The target is cobalt-precorrin-5B (C(1))-methyltransferase from Methanoregulaceae, an enzyme of vitamin B12 biosynthesis. The site consists of a glycine-rich loop and a neighboring helix.

Target sequence: MEITGIPGASIHVSVPGGREVAKETLNPRIGIHGGISILGTTGLVEPWDDHLCESVRERASVPGRVVLTTGRTGLRWSRLLFPDWEVILIGGKIREVLQDRTGETVLCGLPALILRFLYPGILSGTGYDTVEELLQDPVFPGKMEHAFDLARKNYPNLRVVLLDRQGRVLGDSG

The starting binder is an antibody Fv: VH: QVQLQESGPGLVAPSQSLSITCTVSGFSHTSYVDNWVRQPPGKGLEWLGMISYSGSTDYNSALKSRLSISKDNSKSQVFLKMNSLHTDDTARYYCARLLPSKKSYWGQGTTLTVSS VL: DIVLTQSPASLSASVGETVTITCRASGNIYVFLAWYQQKQGKSPQLLVYYASNLKDGVPSRFSGSGSGTQYSLKINSLQPEDFGSYYCQHYLDGPWTFGGGTKLEIK

Folding the sequences together gives this model.
Amino acid sequence: MEITGIPGASIHVSVPGGREVAKETLNPRIGIHGGISILGTTGLVEPWDDHLCESVRERASVPGRVVLTTGRTGLRWSRLLFPDWEVILIGGKIREVLQDRTGETVLCGLPALILRFLYPGILSGTGYDTVEELLQDPVFPGKMEHAFDLARKNYPNLRVVLLDRQGRVLGDSG
Amino acid sequence: QVQLQESGPGLVAPSQSLSITCTVSGFSHTSYVDNWVRQPPGKGLEWLGMISYSGSTDYNSALKSRLSISKDNSKSQVFLKMNSLHTDDTARYYCARLLPSKKSYWGQGTTLTVSS
Amino acid sequence: DIVLTQSPASLSASVGETVTITCRASGNIYVFLAWYQQKQGKSPQLLVYYASNLKDGVPSRFSGSGSGTQYSLKINSLQPEDFGSYYCQHYLDGPWTFGGGTKLEIK
């Protein structure tokens, strides 16, 4: 479920035969990223491609502060955690968007894409194949702190907030 | 019962290549990392490199140009190859399997002597 | 690469004494430090992982501590079976490295 900042609206769109329907979000400054859900979609769907990536980069280049998030779960919780901030769904395009950022930036969401971006070698030597497996290991806080130090070194305007699926904060670099 | 057994040539001439095989038995998980470690006579431990179940490798930076680690999961075997041997490569060579649960299993090691 | 400086290189102590071995890392290893014991003629054995967690079966007289770049292994009330060599090892990222070792001898 995407959180749009306009309470009480949910629109379902069903397209027989694979026809897609694009629908404007209830917050017109925020595009919808992801698939269609019978129960969870606000009704705006755009195919993911290079054109959509350029549009996301343009929206994220605004002056001032933003929250960037990687998926629908992160979008929902980021809007609740940062109610006065513009929250932009960027998917996996973290590097592309961050290279254009000049203002205060929060990268907030589920750990896997964010940590793999910040710390590409995070799984090296662990015996795990996924960040999700690593999260269950007591060693995870050390890996997270290292990722935060890399973030501070490489992106001085960036704050990182990692969430579980219930919106609880697993870690905050700021 | 998990067992690791190293098997190698024992004695090799300088400039030739080393090949050592680690055979692992009694193990059924795929979440682990296998390591090669050597110990020259009377000296400390030196990490050589590692390989995961999926085949991802990393190597000792000073030795990387001479090392290759590979494996055959169907035979439960891990291989160490080292080229261009020097007499100071004389050491006991160990394989070790490390799990995320921090269980570690070591072979008893095999001695390599590099001499004319 | 992270260099681990282990001290002392050798140590003599009596049964019943408490000893401490130190390991200093050249950069932050975020508590990704292990301690190994190696008895003469045997393979190394893991004692401590994640700086302070004792491996199952290791006597409680062993304890590890530290953070950042400074780590230590403490052995309370030394027993005859504790003599041998001790190595720290970091395992944050590859390449991994060992400390130079500490030979613990019983007086």
């Amino acid at each position: 479920m995407e959180i749009t900042g306009i309470p009480g609206a949910s629109i379902h769109v069903s397209v027989p035969g694979g026809r897609e329907v694009a629908k404007e979000t209830l917050n017109p400054r925020i595009g919808i990223h992801g698939g269609i859900s019978i129960l969870g979609t606000t009704g705006l769907v755009e195919p993911w491609d290079d054109h959509l990536c350029e549009s996301v980069r343009e929206r994220a280049s605004v002056p001032g502060r933003v929250v960037l998030t990687t998926g629908r779960t992160g979008l929902r919780w980021s809007r609740l955690l940062f109610p006065d901030w513009e929250v932009i769904l960027i998917g996996g395009k973290i590097r592309e968007v961050l290279q254009d950022r000049t203002g205060e930036t929060v990268l907030c969401g589920l750990p896997a894409l964010i940590l793999r971006f910040l710390y590409p070698g995070i799984l090296s030597g662990t015996g795990y194949d996924t960040v999700e497996e690593l999260l269950q290991d007591p060693v995870f806080p050390g890996k997270m702190e290292h990722a935060f130090d890399l973030a501070r070194k490489n992106y001085p305007n960036l704050r990182v907030v990692l969430l579980d699926r219930q919106g609880r904060v697993l870690g905050d670099s700021g | 019962q998990v067992q690791l057994q190293e098997s190698g040539p024992g004695l090799v001439a300088p400039s030739q290549s080393l090949s050592i095989t680690c055979t692992v038995s009694g193990f059924s998980h795929t979440s682990y990392v296998d390591n090669w470690v050597r110990q020259p006579p009377g000296k400390g431990l030196e990490w050589l490199g590692m390989i995961s179940y999926s085949g991802s490798t990393d190597y000792n930076s000073a030795l990387k140009s001479r090392l290759s680690i590979s494996k055959d999961n169907s035979k439960s075997q891990v291989f160490l190859k080292m080229n261009s041997l020097h007499t100071d490569d004389t050491a006991r060579y160990y394989c070790a399997r490390l799990l995320p649960s921090k269980k570690s299993y070591w072979g008893q090691g095999t001695t390599l002597t590099v001499s004319s | 690469d992270i260099v681990l400086t282990q001290s002392p290189a050798s140590l003599s102590a009596s049964v019943g004494e408490t000893v401490t071995i130190t390991c200093r890392a050249s950069g932050n290893i975020y508590v990704f430090l292990a301690w190994y014991q190696q008895k003469q003629g045997k393979s190394p054995q893991l004692l401590v992982y994640y700086a302070s967690n004792l491996k199952d079966g290791v006597p409680s007289r062993f304890s590890g501590s530290g953070s950042g770049t400074q780590y230590s292994l403490k052995i309370n009330s030394l027993q005859p079976e504790d003599f041998g060599s001790y190595y720290c090892q970091h395992y944050l990222d590859g390449p991994w490295t060992f400390g130079g070792g500490t030979k613990l001898e019983i007086k």

The loop includes Ser124 through Asp129, and the helix presents residues from Val139 to Asp149. Binder residues are marked HC (heavy chain) or LC (light chain), and unmarked residues are the target's. Numbering is sequential along each chain. All structures and effects on binding are computed rather than measured. Each variant is made from, and compared with, the best design so far, called the incumbent.

Does replacing HC Pro100 with Val raise or lower predicted affinity? It raises it, and this variant becomes the incumbent. In CDR-H3, proline rests against Tyr128, while valine reaches both Tyr128 and Thr126. HC Ser31 also comes to lie against Tyr128. The branched side chain probably covers this stretch of the target loop more fully.

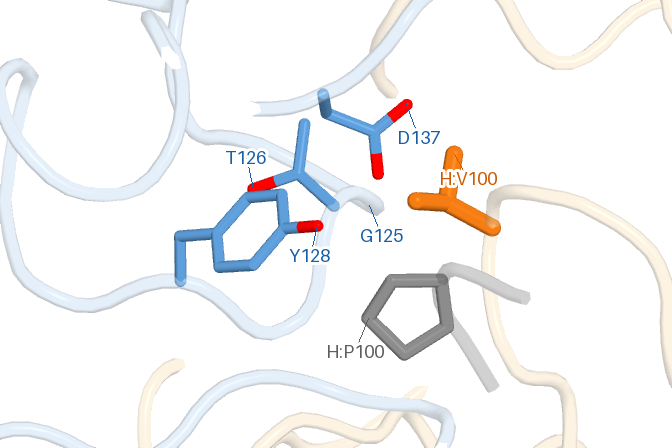
HC Pro100 to Val, with the old side chain gray, the new one orange, and target Gly125, Thr126, Tyr128 and Asp137 blue. Throughout, dashed lines are the polar contacts of just the one model drawn; the discussion ignores those that don't recur across predictions.

Should HC Ser101 to Gly count as a predicted gain of binding? No, it is a large loss. This CDR-H3 serine only grazes Asp137, and glycine makes no lasting contact. So faint a contact hardly explains the result, though glycine may make the loop too flexible.

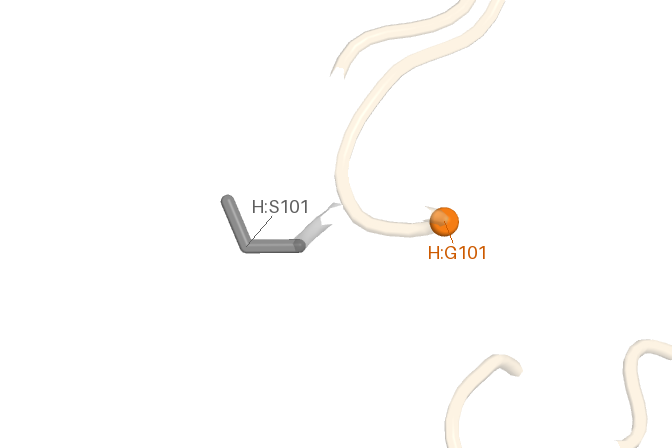
HC Ser101 to Gly, with no target residue near enough to draw.

Does LC Leu92 to Gln undermine the incumbent's modelled binding? Yes, severely. The CDR-L3 leucine lies against His146, and its backbone hydrogen-bonds to Lys143. With glutamine, the binder cannot be placed reliably. Glutamine has the same backbone, so the nonpolar side chain may be what helps seat this loop.

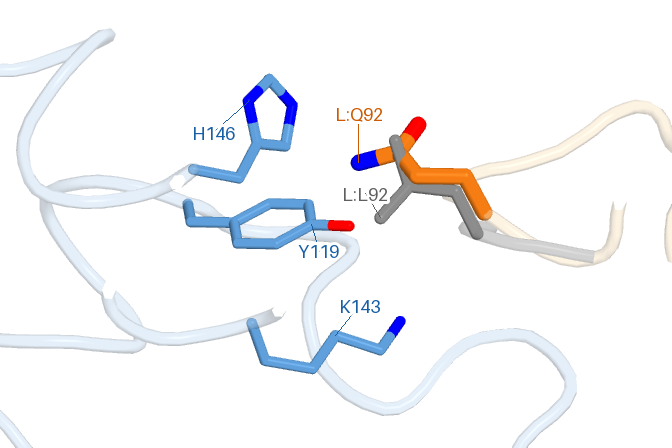
LC Leu92 to Gln, overlaid on the incumbent's pose beside target Tyr119, Lys143 and His146.

Is the HC Ser54 to Asp variant expected to gain or lose affinity? It is expected to lose a great deal. The CDR-H2 serine hydrogen-bonds to Asp129, whereas aspartate finds no stable partner, plausibly because the two carboxylates repel. LC Tyr50 gains a bond to the Pro138 backbone, but LC Gly94 loses its backbone bond to Ser124.

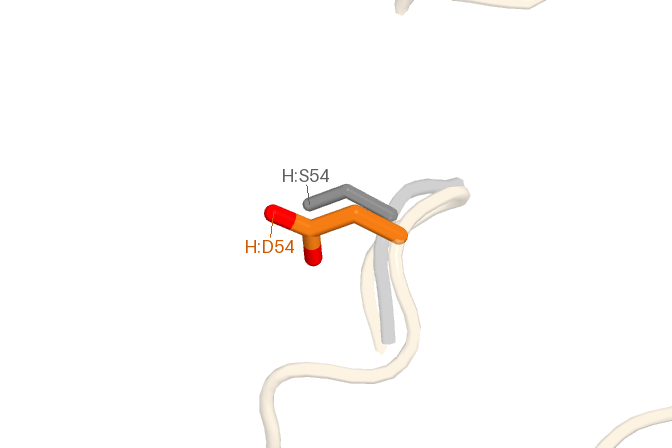
HC Ser54 to Asp, with no target residue within drawing range.

Do HC Thr30 to Tyr, HC Val33 to Gln and LC Asp93 to Thr add up to a computed gain? No, predicted binding falls sharply. In the incumbent, HC Thr30 brushes Gly127, HC Val33 meets Gly125, and LC Asp93 both touches and hydrogen-bonds to Tyr119. The variant's pose is uncertain, and no single replacement can be blamed.

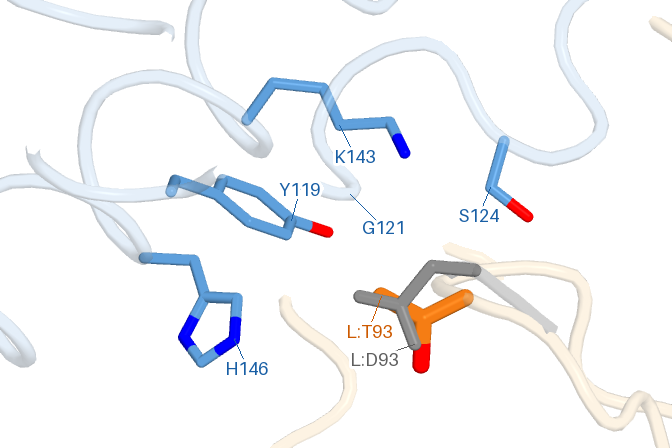
LC Asp93 to Thr, overlaid on the incumbent's pose near target Tyr119, Ser124 and Lys143.

Does LC Tyr30 to Ser undercut what the incumbent is predicted to do well? Yes, badly. This CDR-L1 tyrosine lies along the helix over Gly142, Glu145, His146 and Asp149, hydrogen-bonding to the last two. The serine variant has no dependable pose. Serine keeps a hydroxyl but presumably lacks the ring's reach and surface.

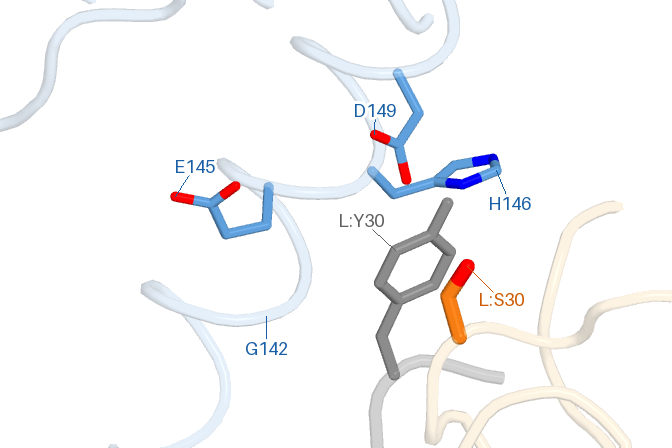
LC Tyr30 to Ser beside target Gly142, Glu145, His146 and Asp149.

Which way does predicted affinity move with HC Asp58 to Glu plus LC Trp96 to Leu? It drops steeply. In CDR-H2, glutamate turns a faint contact with Ser124 into a hydrogen bond, and in CDR-L3, leucine meets Gly125 as tryptophan does. The LC Leu92 backbone gains a bond to Tyr119. However, HC Val33 leaves Gly125, and LC Tyr30 lifts away from Gly142 and Glu145, suggesting a shifted fit that outweighs the new bonds.

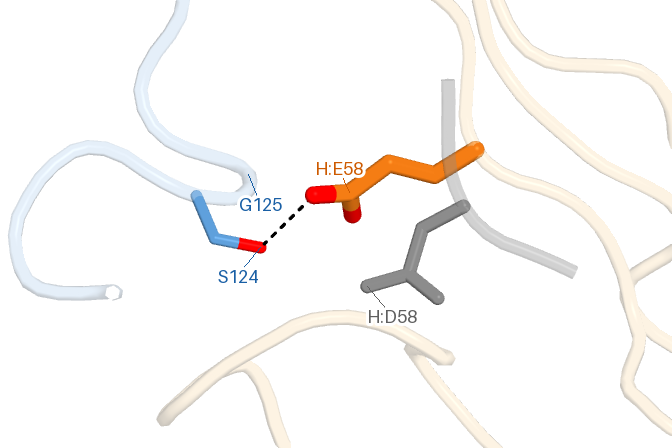
HC Asp58 to Glu beside target Ser124 and Gly125.

Is LC Tyr30 to Gln a predicted gain-of-binding variant? No, it loses heavily. The tyrosine's contacts along the helix give way to an unreliable pose. Glutamine is longer than serine and can also hydrogen-bond, so a flexible polar chain seems a poor substitute for the ring.

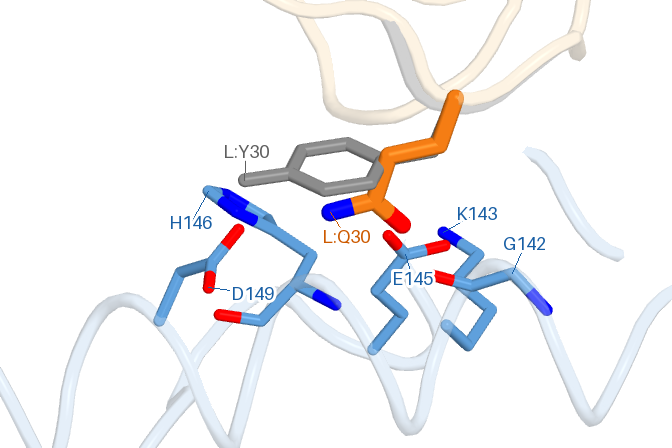
LC Tyr30 to Gln, overlaid on the incumbent's pose near target Gly142, Glu145, His146 and Asp149.

Do LC Phe32 to Val, LC Gly94 to Ala and LC Trp96 to Leu together undermine modelled binding? No, they build on it, and all three are carried forward. In CDR-L1, valine keeps the phenylalanine's contact with Val139 but gives up Gly142 and Lys143. LC Ala94 retains the backbone bond to Ser124, and LC Leu96 only skims Gly125.

Elsewhere, HC Ser52 meets Gly127, HC Asp58 bonds to the Gly125 backbone, and LC Tyr91 meets Val139. Contacts lapse between HC Ser31 and Tyr128, HC Val33 and Gly125, and LC Leu92 and His146. Trimming two bulky rings may let the binder settle differently, but the credit belongs to the set.

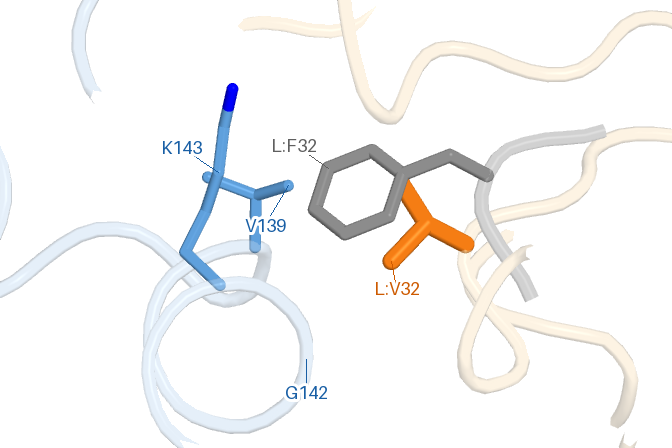
LC Phe32 to Val beside target Val139, Gly142 and Lys143.

Does a variant with HC Leu99 to Ala, LC Tyr50 to Phe and LC Leu96 to Asp gain or lose computed affinity? It loses by a wide margin. HC position 99 has no lasting contact either way. In CDR-L2, phenylalanine keeps Pro138 and adds Val139, but lacks the hydroxyl for tyrosine's bond to the Gly142 backbone. Aspartate loses the light touch on Gly125, while LC Tyr91 leaves Val139 and LC Ala94 releases Ser124. Lost hydrogen bonds and a poorly accommodated charge could both contribute.

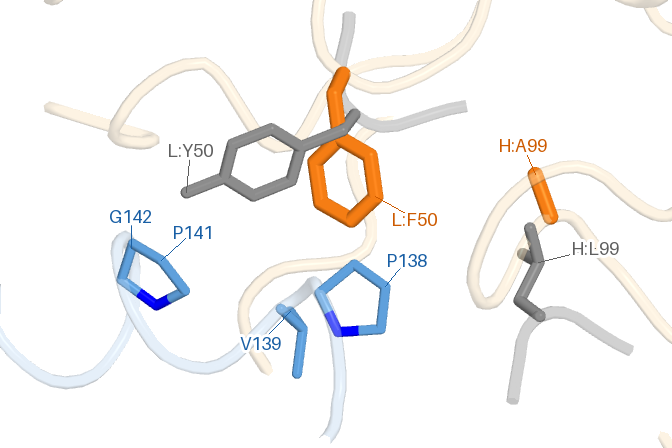
LC Tyr50 to Phe and HC Leu99 to Ala, with target Pro138, Val139, Pro141 and Gly142.

Should LC Leu92 to Tyr be considered a predicted gain? No, modelled binding is far weaker. Leucine now rests against Lys143 as well as bonding to it through its backbone, and the tyrosine variant cannot be positioned with confidence. Like glutamine, a bulky ring may disturb how the loop sits.

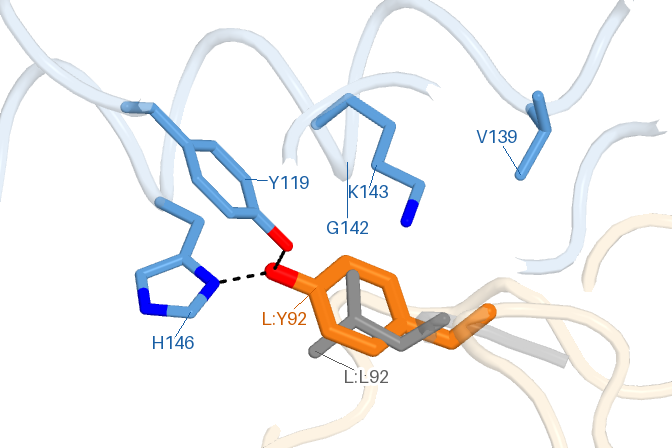
LC Leu92 to Tyr near target Tyr119, Val139, Lys143 and His146.

Does HC Val33 to Ser erode the incumbent's predicted binding? No, it roughly keeps pace, though the incumbent stays. This CDR-H1 valine now lies against Gly127, which serine scarcely reaches. That contact apparently contributes little.

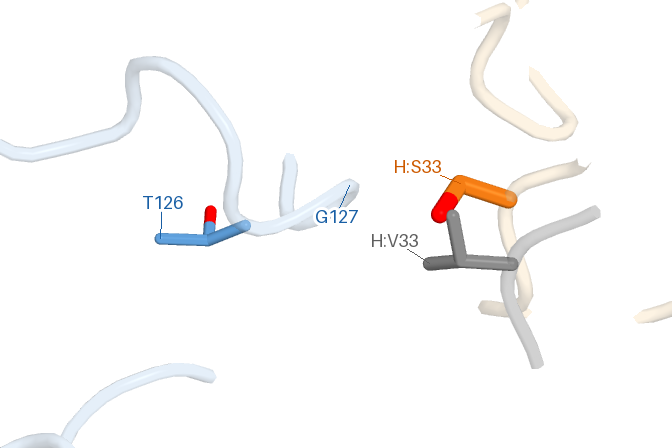
HC Val33 to Ser beside target Thr126 and Gly127.

Does HC Asp58 to Ala strengthen or weaken expected affinity? It weakens it greatly. Alanine cannot make the aspartate's hydrogen bond to the Gly125 backbone. HC Ser52 also loses Gly127, and HC Ser54 its bond to Asp129, so the carboxylate may anchor CDR-H2 along the target loop.

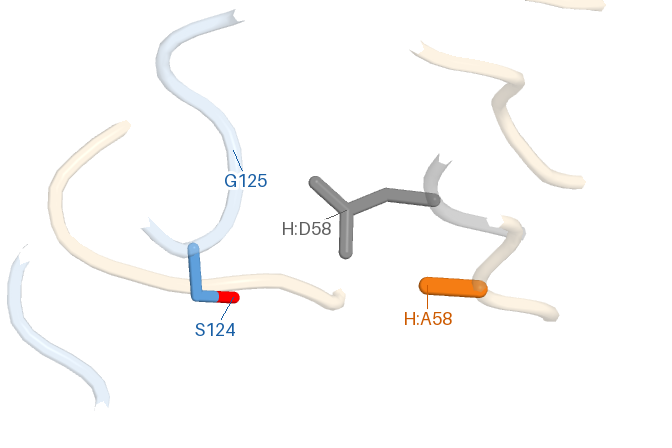
HC Asp58 to Ala beside target Ser124 and Gly125.

Do HC Ser54 to Tyr, HC Leu99 to Gly and LC Tyr30 to Val make a predicted gain-of-binding variant? No, the loss is large and the pose uncertain. HC Leu99 has no regular partner, but HC Ser54 bonds to Asp129, and LC Tyr30 covers the helix and bonds to Asp149. Removing both holds is a likely cause, although the three effects cannot be separated.

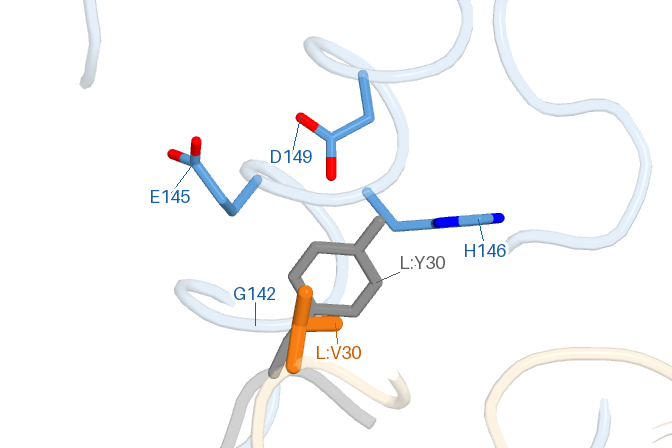
LC Tyr30 to Val beside target Gly142, Glu145, His146 and Asp149.

Does HC Asp58 to Glu with LC Val31 to Lys undermine the incumbent's computed binding? No, it improves on it, and this variant becomes the incumbent. Glutamate keeps the bond to the Gly125 backbone and, being longer, also touches and hydrogen-bonds to Ser124. Neither residue at LC position 31, in CDR-L1, holds a target contact, but LC Val32 and LC Tyr50 now press against Gly142. Glutamate's reach is a plausible explanation, though lysine may help indirectly.

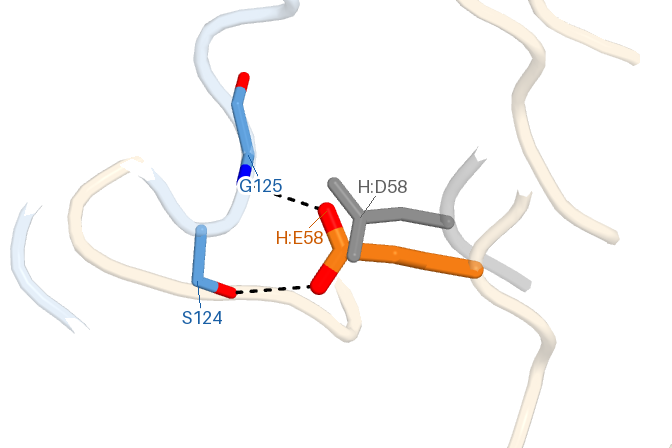
HC Asp58 to Glu, shown with target Ser124 and Gly125.

Does predicted affinity rise or fall with LC Tyr30 to Trp, LC Leu92 to Lys and LC Asp93 to Glu? It falls a long way. Tryptophan covers the same helix residues without the hydrogen bonds to His146 and Asp149. Lysine keeps the backbone bond to Lys143 and touches His146, but brings a like charge near Lys143. Glutamate still bonds to Tyr119, yet leans on Ser124 instead and loses the aspartate's salt bridge to Lys143. The missing polar interactions probably matter, in unknown shares.

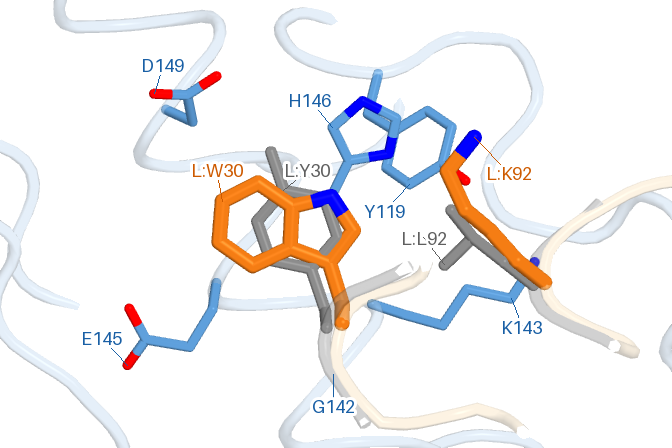
LC Tyr30 to Trp and LC Leu92 to Lys near target Tyr119, Lys143, His146 and Asp149.

The best design overall carries HC Asp58 to Glu, HC Pro100 to Val, LC Val31 to Lys, LC Phe32 to Val, LC Gly94 to Ala and LC Trp96 to Leu. It is predicted to bind far better than the start, with a confidently modelled interface.

Its sequence: VH: QVQLQESGPGLVAPSQSLSITCTVSGFSHTSYVDNWVRQPPGKGLEWLGMISYSGSTEYNSALKSRLSISKDNSKSQVFLKMNSLHTDDTARYYCARLLVSKKSYWGQGTTLTVSS VL: DIVLTQSPASLSASVGETVTITCRASGNIYKVLAWYQQKQGKSPQLLVYYASNLKDGVPSRFSGSGSGTQYSLKINSLQPEDFGSYYCQHYLDAPLTFGGGTKLEIK

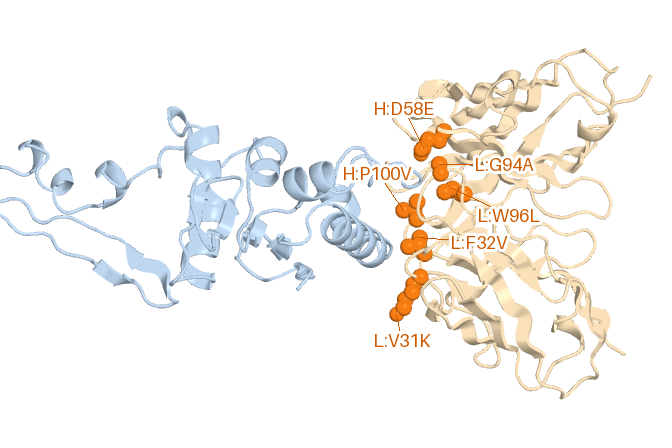
The whole final complex, with the target pale blue, the binder pale orange and side chains that differ from the start as orange spheres.

Along the target helix, the predictions favor tyrosine at LC position 30, combining a broad ring with hydrogen bonds to His146 and Asp149. They also favor keeping LC Leu92 beside Lys143. LC Asp93, linking Tyr119 and Lys143, and LC Tyr50, bonding to Gly142, look worth preserving, though both are tested only in combinations.

Along the target loop, they favor a carboxylate at HC position 58 for the Gly125 backbone and a small hydroxyl side chain at HC position 54 for Asp129. Valine outperforms proline at HC position 100, although its contacts do not persist in the final interface, and HC position 33 accepts valine or serine. Smaller nonpolar residues at LC positions 32 and 96 can work, but context matters: HC Glu58 and LC Leu96 fare poorly as a pair in an earlier background, yet both belong to the best design.

The predictions argue against an acid facing Asp129, glycine at HC position 101, alanine at HC position 58, glutamine or tyrosine at LC position 92, and giving up LC Tyr30.